# Design review: a minibinder for an AmmeMemoRadiSam system radical SAM enzyme

## The starting design and its pose

The starting design is a 71-residue minibinder modelled against an AmmeMemoRadiSam system radical SAM enzyme, possibly just one domain of it. All structures and outcomes here are computed predictions, not measured results.

Target sequence: MWFEITNLVVPTYTDDIDMIDEMCKWVAKYLGPDYPIHFSRFHPHYKLKSLPPTPVDFLEKARKVAMDNGLKFVYIGNVPGHEAENTYCPRCGRILIRRTGYVIREINIENSVCKFCGENIPGVWT

Starting binder sequence: GTYTININGDSVSEIAKRSASGVVEARLEPDEDNAVLILKKKDGTEVRFLAPSSRSYWEILKPVLEEIRKQ

Backbone model:
Amino acid sequence: MWFEITNLVVPTYTDDIDMIDEMCKWVAKYLGPDYPIHFSRFHPHYKLKSLPPTPVDFLEKARKVAMDNGLKFVYIGNVPGHEAENTYCPRCGRILIRRTGYVIREINIENSVCKFCGENIPGVWT
Amino acid sequence: GTYTININGDSVSEIAKRSASGVVEARLEPDEDNAVLILKKKDGTEVRFLAPSSRSYWEILKPVLEEIRKQ
């Protein structure tokens, strides 16, 4: 069964780095390292106008924490042009899917594997 | 459809656990003065759980993930 986790990182509400570490550790141990996790930037809107936007440094810290726990597919969202929008091969580190926002620019997955090193890339591929 | 469960007291995790069937995405979002766990199901249904603090998301989400792992 395939599922994903999206953590919109809202200052004071969902920006608890100790919770993020605990969640990622648990997921890696009990579900495995292959399920996607997204950390998305919060931008103030009419209901939460008093909160600042998420610092990009925090999103990068959260992503590092997730990857340090062994998760392979960790993304940063709502930061246009950020390198963490891309999918990287967990073995060789080369870009498997290059994205600019929602536009896919490049795909280097063939037959469910990295075309550079042959690493199996789990997920639902169309 | 979409529906929201407003929970009084400490049965939130049990209700969330019963809502785990068919979940394909868990989202953590704000809603006014609360944080919200949203469980999106394969059939398009969304179940929403209001959480009074930033830490309570994991307390609700973990039982859901445990139930998903069993299925």
């Amino acid at each position: 069964m395939w599922f994903e986790i999206t953590n919109l990182v809202v200052p004071t509400y969902t920006d608890d780095i100790d919770m993020i570490d605990e969640m990622c550790k648990w997921v890696a141990k009990y579900l495995g390292p292959d399920y996607p996790i997204h950390f998305s930037r919060f931008h103030p809107h009419y209901k939460l106008k008093s909160l600042p936007p998420t610092p990009v440094d925090f999103l990068e810290k959260a992503r590092k924490v997730a990857m340090d726990n062994g998760l392979k597919f960790v993304y940063i969202g709502n930061v246009p042009g950020h390198e963490a929008e891309n999918t990287y091969c967990p073995r060789c580190g080369r870009i498997l899917i290059r994205r600019t926002g929602y536009v896919i620019r490049e795909i280097n997955i063939e037959n469910s594997v990295c075309k550079f090193c042959g690493e199996n890339i789990p997920g639902v591929w169309t | 459809g979409t529906y929201t469960i407003n929970i009084n007291g400490d049965s939130v995790s049990e209700i969330a656990k019963r809502s785990a069937s068919g979940v394909v995405e868990a989202r953590l979002e704000p809603d006014e003065d609360n944080a919200v766990l949203i469980l999106k199901k394969k059939d398009g249904t969304e179940v929403r759980f209001l959480a009074p603090s930033s830490r309570s998301y994991w307390e609700i989400l973990k039982p859901v993930l445990e139930e998903i792992r069993k299925q």

The binder's second strand pairs with a target strand, with backbone hydrogen bonds running from binder Val24, Ala26 and Leu28 to target Glu4, Thr6 and Leu8. Its second helix covers a largely hydrophobic surface alongside. There, binder Trp58 lies against target Met19, Glu22, Met23 and Trp26, and binder Leu65 against target Phe3, Trp26 and Leu31. Binder loops reach target Tyr13.

Each variant adds mutations to the baseline, the best binder so far, and is judged against it.

## The paired strand and the second helix

The variant combining L28A, L61E, L65Y and E66I is strongly disfavored by the calculation. It has no reliable pose, so only the old contacts offer clues. Alanine removes most of a side chain that rests on target Asn7, tyrosine may crowd target Phe3 and Trp26, and glutamate brings a charge near target Met23. Any of these could contribute.

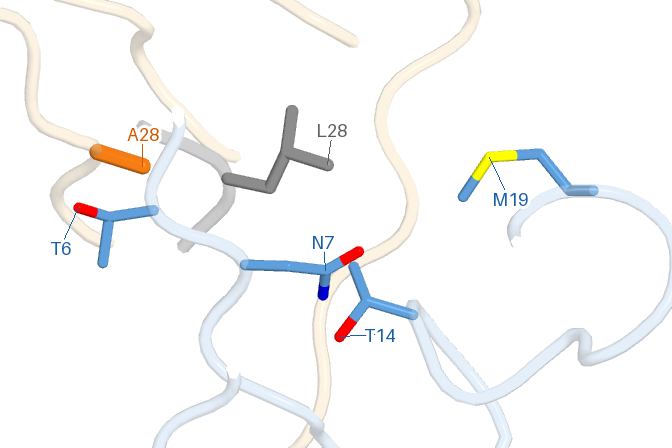
L28A overlaid on the baseline pose, with the old side chain gray, the new one orange, and target Thr6, Asn7, Thr14 and Met19 blue. The close-ups each come from a single predicted structure, whose polar contacts are dashed; a bond that most other predictions lack is treated as absent in the text.

Together, V23I, L28H, W58N and I68T underperform badly in silico. Again the binder cannot be placed with confidence. Asparagine is too small and polar to cover target Met19, Met23 and Trp26 as tryptophan does, a plausible cause, although the contacts with target Asn7 and Met1 are also at stake.

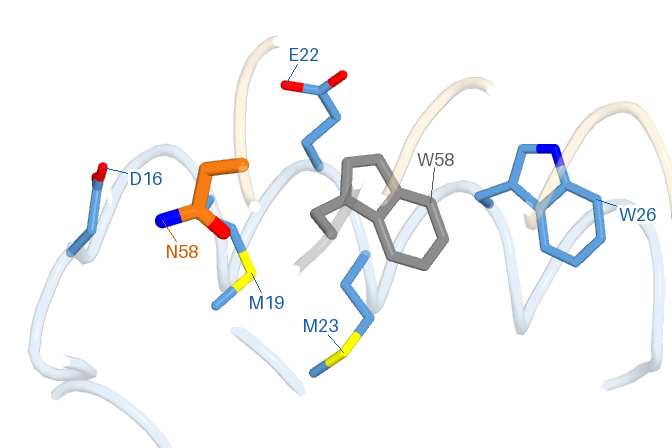
W58N overlaid on the baseline pose, among target Met19, Glu22, Met23 and Trp26.

The pair D10K and P30Q is computed to be favorable and enters the baseline. Binder Gln30 still touches target Val10 and Leu48 but gives up packing against target Leu8. Unlike proline, it has a backbone NH, which may suit a pairing strand better. Binder position 10 makes no lasting contact in either form, though its charge reversal could also matter.

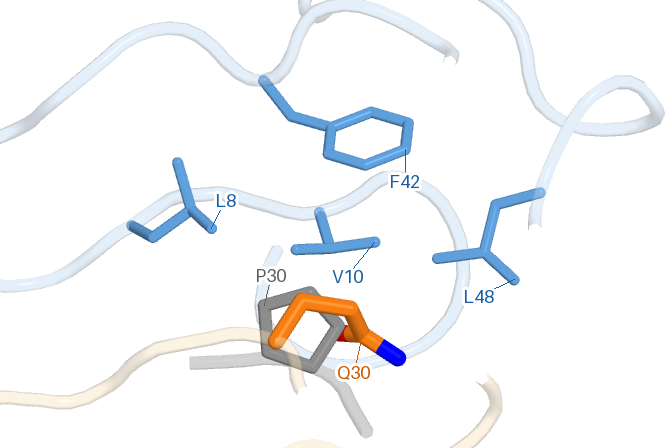
P30Q beside target Leu8, Val10, Phe42 and Leu48.

With E29Y, Q30K, S53I and I68V, the design underperforms in silico. Binder Tyr29 and Ile53 pack more fully against target Leu8 and Tyr13, respectively, while binder Val68 trades target Met1 for Phe3. Binder Lys30 leaves target Val10 and Leu48 for Tyr13 and Thr14. Added packing is evidently not enough, and the cost cannot be traced to one mutation.

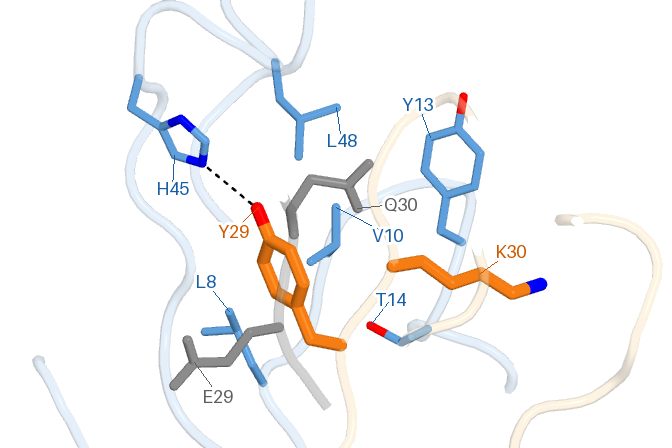
Q30K and E29Y near target Leu8, Val10, Tyr13, Thr14 and Leu48, with the old binder overlaid on the new pose.

The calculation strongly disfavors L28Q with K62V. No dependable pose emerges. In the baseline, binder Leu28 rests on target Asn7 and Thr14, and binder Lys62 on target Trp26. Poor results with alanine, histidine and glutamine suggest that binder position 28 needs hydrophobic bulk, though none was tested alone. Valine is also a poorer helix former than lysine.

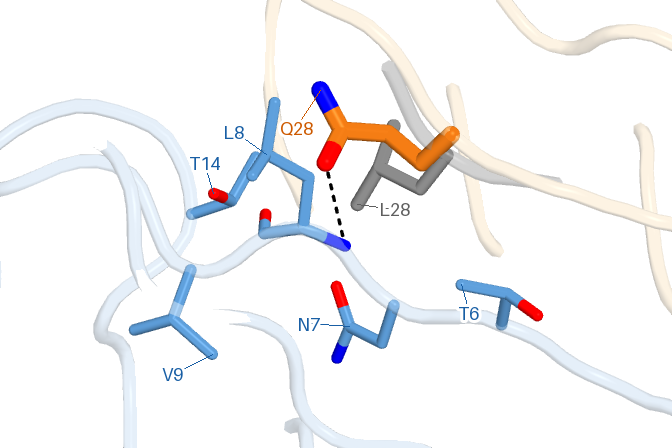
L28Q beside target Thr6, Asn7, Leu8 and Thr14.

## The loops and the strand register

S21E and E32I are favored by the calculation, and both are carried forward. Binder Glu32 only grazes target Lys47 and Leu48, whereas isoleucine settles against both and against target Phe42. This nonpolar packing is the likelier source of the gain, since binder position 21 has no persistent contact. The pose also shifts: binder Val24 now pairs with target Trp2 instead of Glu4, and binder Glu25 moves onto target Trp2.

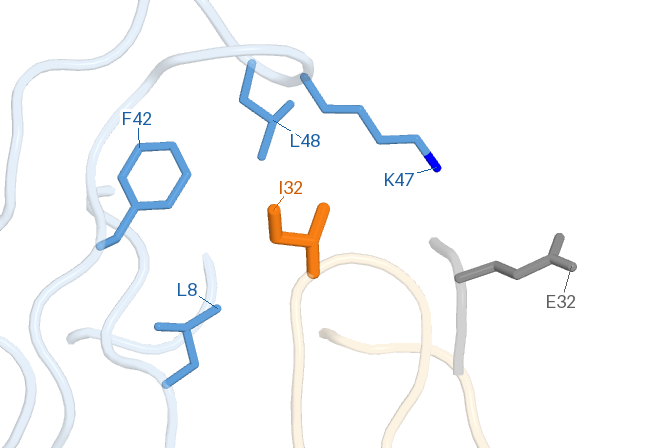
E32I with target Phe42, Lys47 and Leu48, the old binder overlaid on the new pose.

A variant carrying V24E and R55T is computed to be unfavorable. In the baseline, binder Arg55 forms a salt bridge with target Asp16 and hydrogen bonds to the backbone of target Thr12 and Tyr13. Short, neutral threonine keeps none of these, which probably hurts. Binder Glu24 also switches its backbone pairing from target Trp2 to Glu4, so the strand may share the blame.

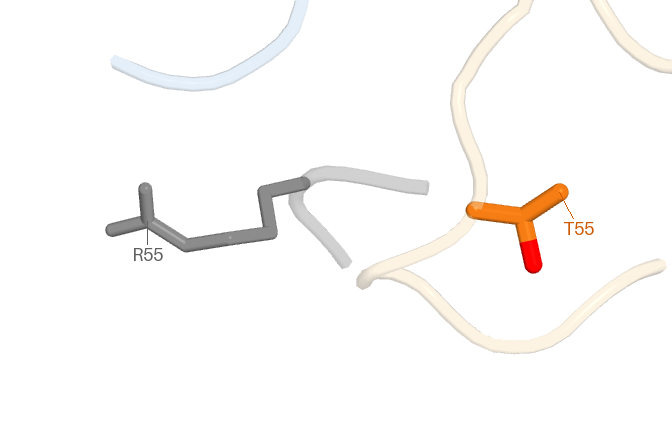
R55T, with the old binder overlaid on the new pose and no target residue near enough to draw.

The combination of E25S, E29Q, S53A and E59R outperforms in silico and becomes the baseline. Binder Ser25 stays against target Trp2 while removing a negative charge close to target Glu4, so relief of repulsion is a reasonable inference. The other mutations leave their own contacts faint or absent, although E29Q and E59R also make the binder less negative. Binder Leu28 gains contact with target Phe3.

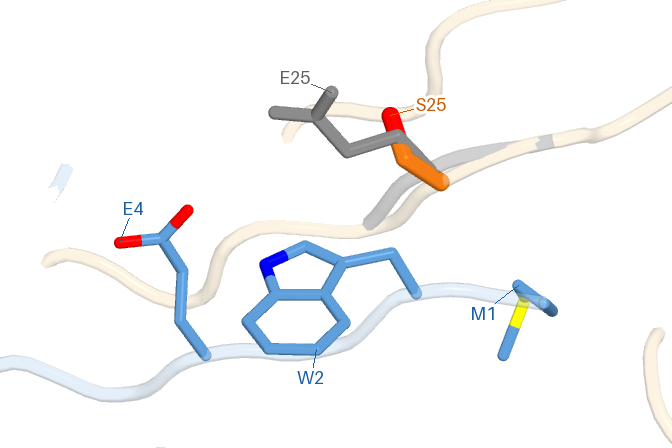
E25S beside target Met1, Trp2 and Glu4.

Introducing S25M, R27A, K62T and R69K is computed to be highly unfavorable. The pose becomes uncertain. All the replaced residues touch the target: binder Ser25 and Arg27 meet target Trp2 and Glu4, binder Lys62 meets target Trp26, and binder Arg69 meets target Tyr30 and Leu31. Disturbing strand and helix together may be more than the interface can absorb.

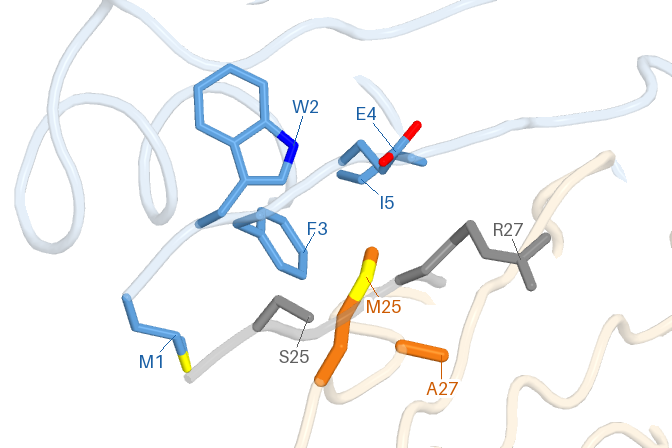
S25M and R27A overlaid on the baseline pose, along target Met1 to Ile5.

## Positions outside the contact surface

A51M with P63K is computed to be about neutral, so the baseline stands. Neither position holds a target contact before or after. Elsewhere, binder Arg69 gains a hydrogen bond to the backbone of target Tyr30, while binder Leu28 loses target Phe3 and binder Arg55 rearranges its contacts. These changes may roughly cancel.

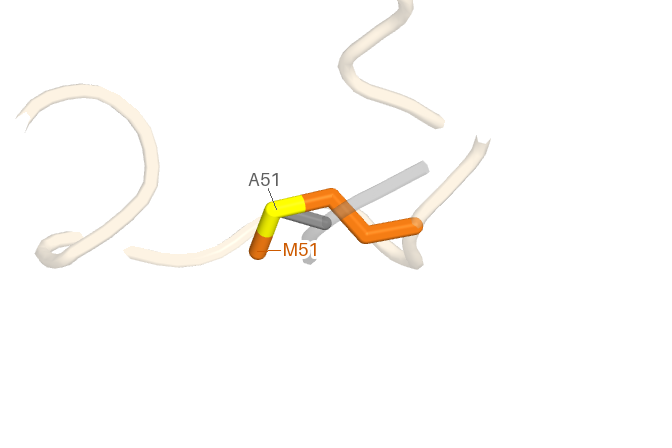
A51M, with no target residue close enough to show.

The pairing of E46V and L61F underperforms in silico. Neither site engages the target steadily, yet binder Val23 and Ala26 lose packing at the target's N-terminus, while binder Arg59 gains a salt bridge to target Glu22. An indirect effect through the binder's own packing is possible.

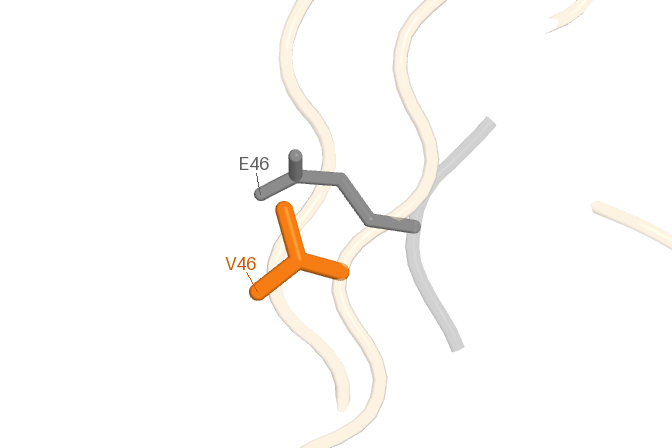
E46V, with no target residue within drawing range.

When L61F comes with S19T instead, the variant is disfavored by the calculation. Again neither site makes a lasting contact. The same salt bridge appears, but binder Gln30 loses its hydrogen bond to target Asn7. The bulkier binder Phe61 is the common suspect, although it is never isolated and the contacts give no clear mechanism.

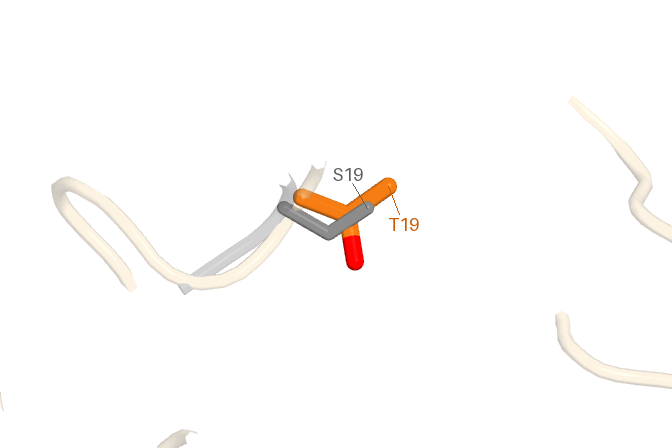
S19T, with no target residue nearby to draw.

## Side-chain fit along the strand, loop and helix

S25N plus D33N is computed to be unfavorable. Binder Asn25 only brushes target Trp2, where serine packs against it. At target Lys47, the salt bridge from binder Asp33 gives way to a hydrogen bond from neutral asparagine. Either change could weaken predicted binding, despite a new hydrogen bond between binder Gln30 and target Thr14.

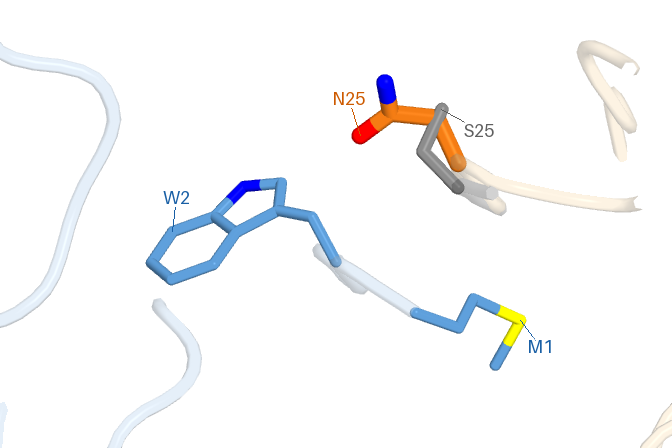
S25N beside target Met1 and Trp2.

A variant with S25E, I32Y, A53S and W58A underperforms by a wide margin in silico. It yields no trustworthy pose. Alanine strips away the ring covering target Met19, Met23 and Trp26, glutamate restores the charge near target Glu4, and tyrosine may not fit where isoleucine meets target Phe42. These effects cannot be separated.

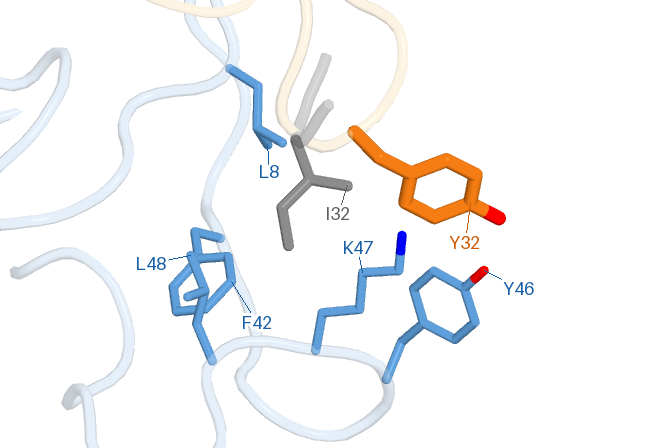
I32Y overlaid on the baseline pose, near target Phe42, Tyr46, Lys47 and Leu48.

The neighboring mutations Y57M and W58Y are strongly disfavored by the calculation. Binder Met57 retains target Thr14 and Met19 but loses target Met23 and the hydrogen bond to target Asn7, with which binder Gln30 also stops bonding. Binder Tyr58 still reaches tryptophan's partners, though with a smaller ring. Both the lost polar network and thinner helix coverage may contribute.

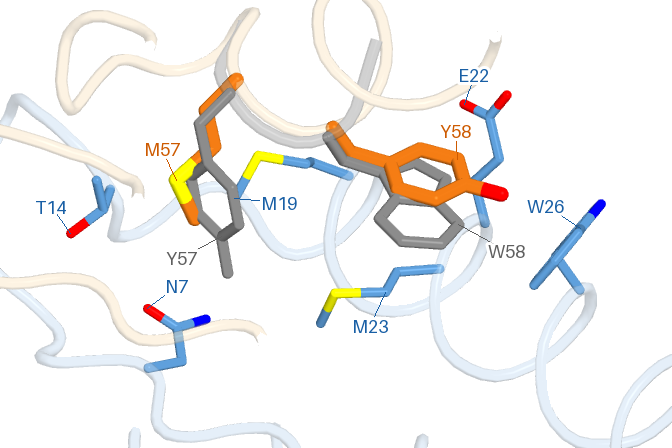
W58Y and Y57M with target Asn7, Thr14, Met19, Met23 and Trp26.

L28V and R69V together make little difference in silico and are not adopted. Binder Val28 preserves the packing against target Phe3 and Ile5 and the backbone bonds to target Glu4 and Thr6, as might be expected of a hydrophobic residue well suited to strands. Binder Val69 exchanges target Tyr30 and Leu31 for Trp26, and new salt bridges from binder Arg59 and Lys62 to target Glu22 may offset any loss.

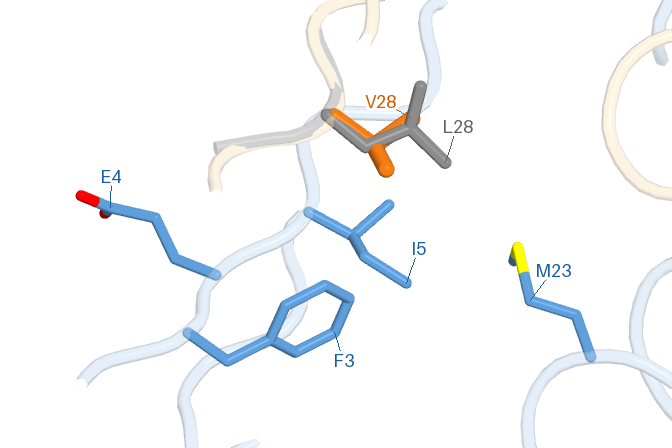
L28V beside target Phe3, Glu4, Ile5 and Met23.

Combining A26S with A53R is computed to be highly unfavorable. Binder Ser26 keeps its backbone bonds but loses target Phe3, suggesting that a hydroxyl fits this nonpolar spot poorly. Binder Arg53 adds packing against target Tyr13, while binder Tyr57 loses target Met23. Such modest changes do not fully explain so large a decline.

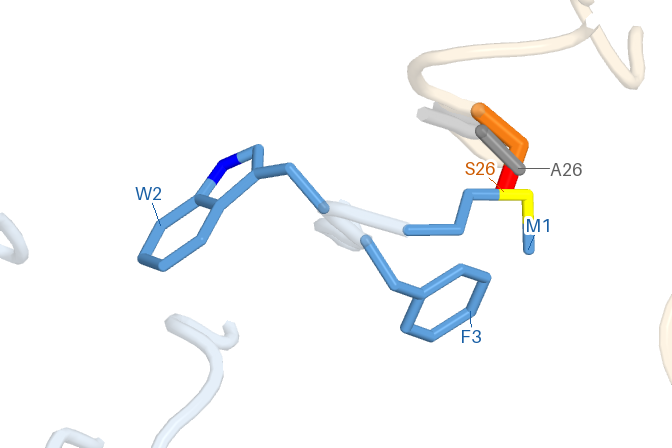
A26S beside target Met1, Trp2 and Phe3.

## The whole interface

The best design carries D10K, S21E, E25S, E29Q, P30Q, E32I, S53A and E59R. It far outperforms the starting design in silico, and its interface is predicted with confidence.

Final binder sequence: GTYTININGKSVSEIAKRSAEGVVSARLQQDIDNAVLILKKKDGTEVRFLAPASRSYWRILKPVLEEIRKQ

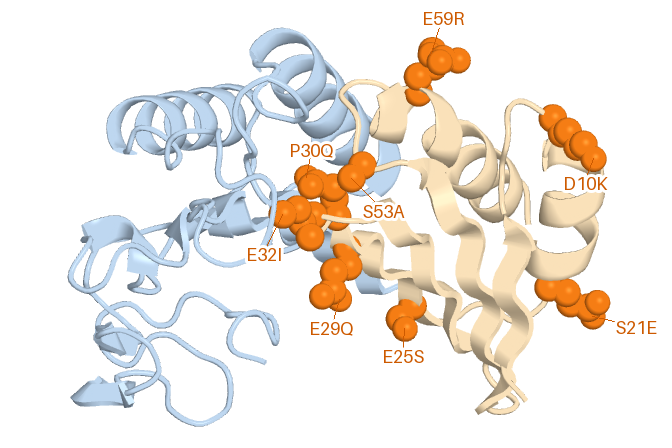
The final complex, with the target pale blue, the binder pale orange and side chains that differ from the start as orange spheres.

The predictions favor a binder strand that pairs with the target backbone from Trp2 to Leu8. Along the binder, they favor serine at 25 against target Trp2, alanine at 26 and leucine or valine at 28 against target Phe3, and glutamine at 30 bonding to target Asn7. In the binder's loops, isoleucine at 32 suits the patch around target Phe42, while binder Asp33 and Arg55 supply opposite charges for target Lys47 and Asp16.

On the binder's helix, the preferred arrangement has Tyr57 bonding to target Asn7, with binder Trp58 and Leu65 covering the hydrophobic surface around target Trp26. Binder Lys62 is also worth keeping, since both variants with a short, branched residue there lose their pose.

The calculations argue against negative charge near target Glu4, polar residues at binder positions 26 and 28, alanine at 28, smaller replacements at 55, 57 and 58, and phenylalanine at 61. Because every variant combines mutations, each of these single-position preferences remains an inference.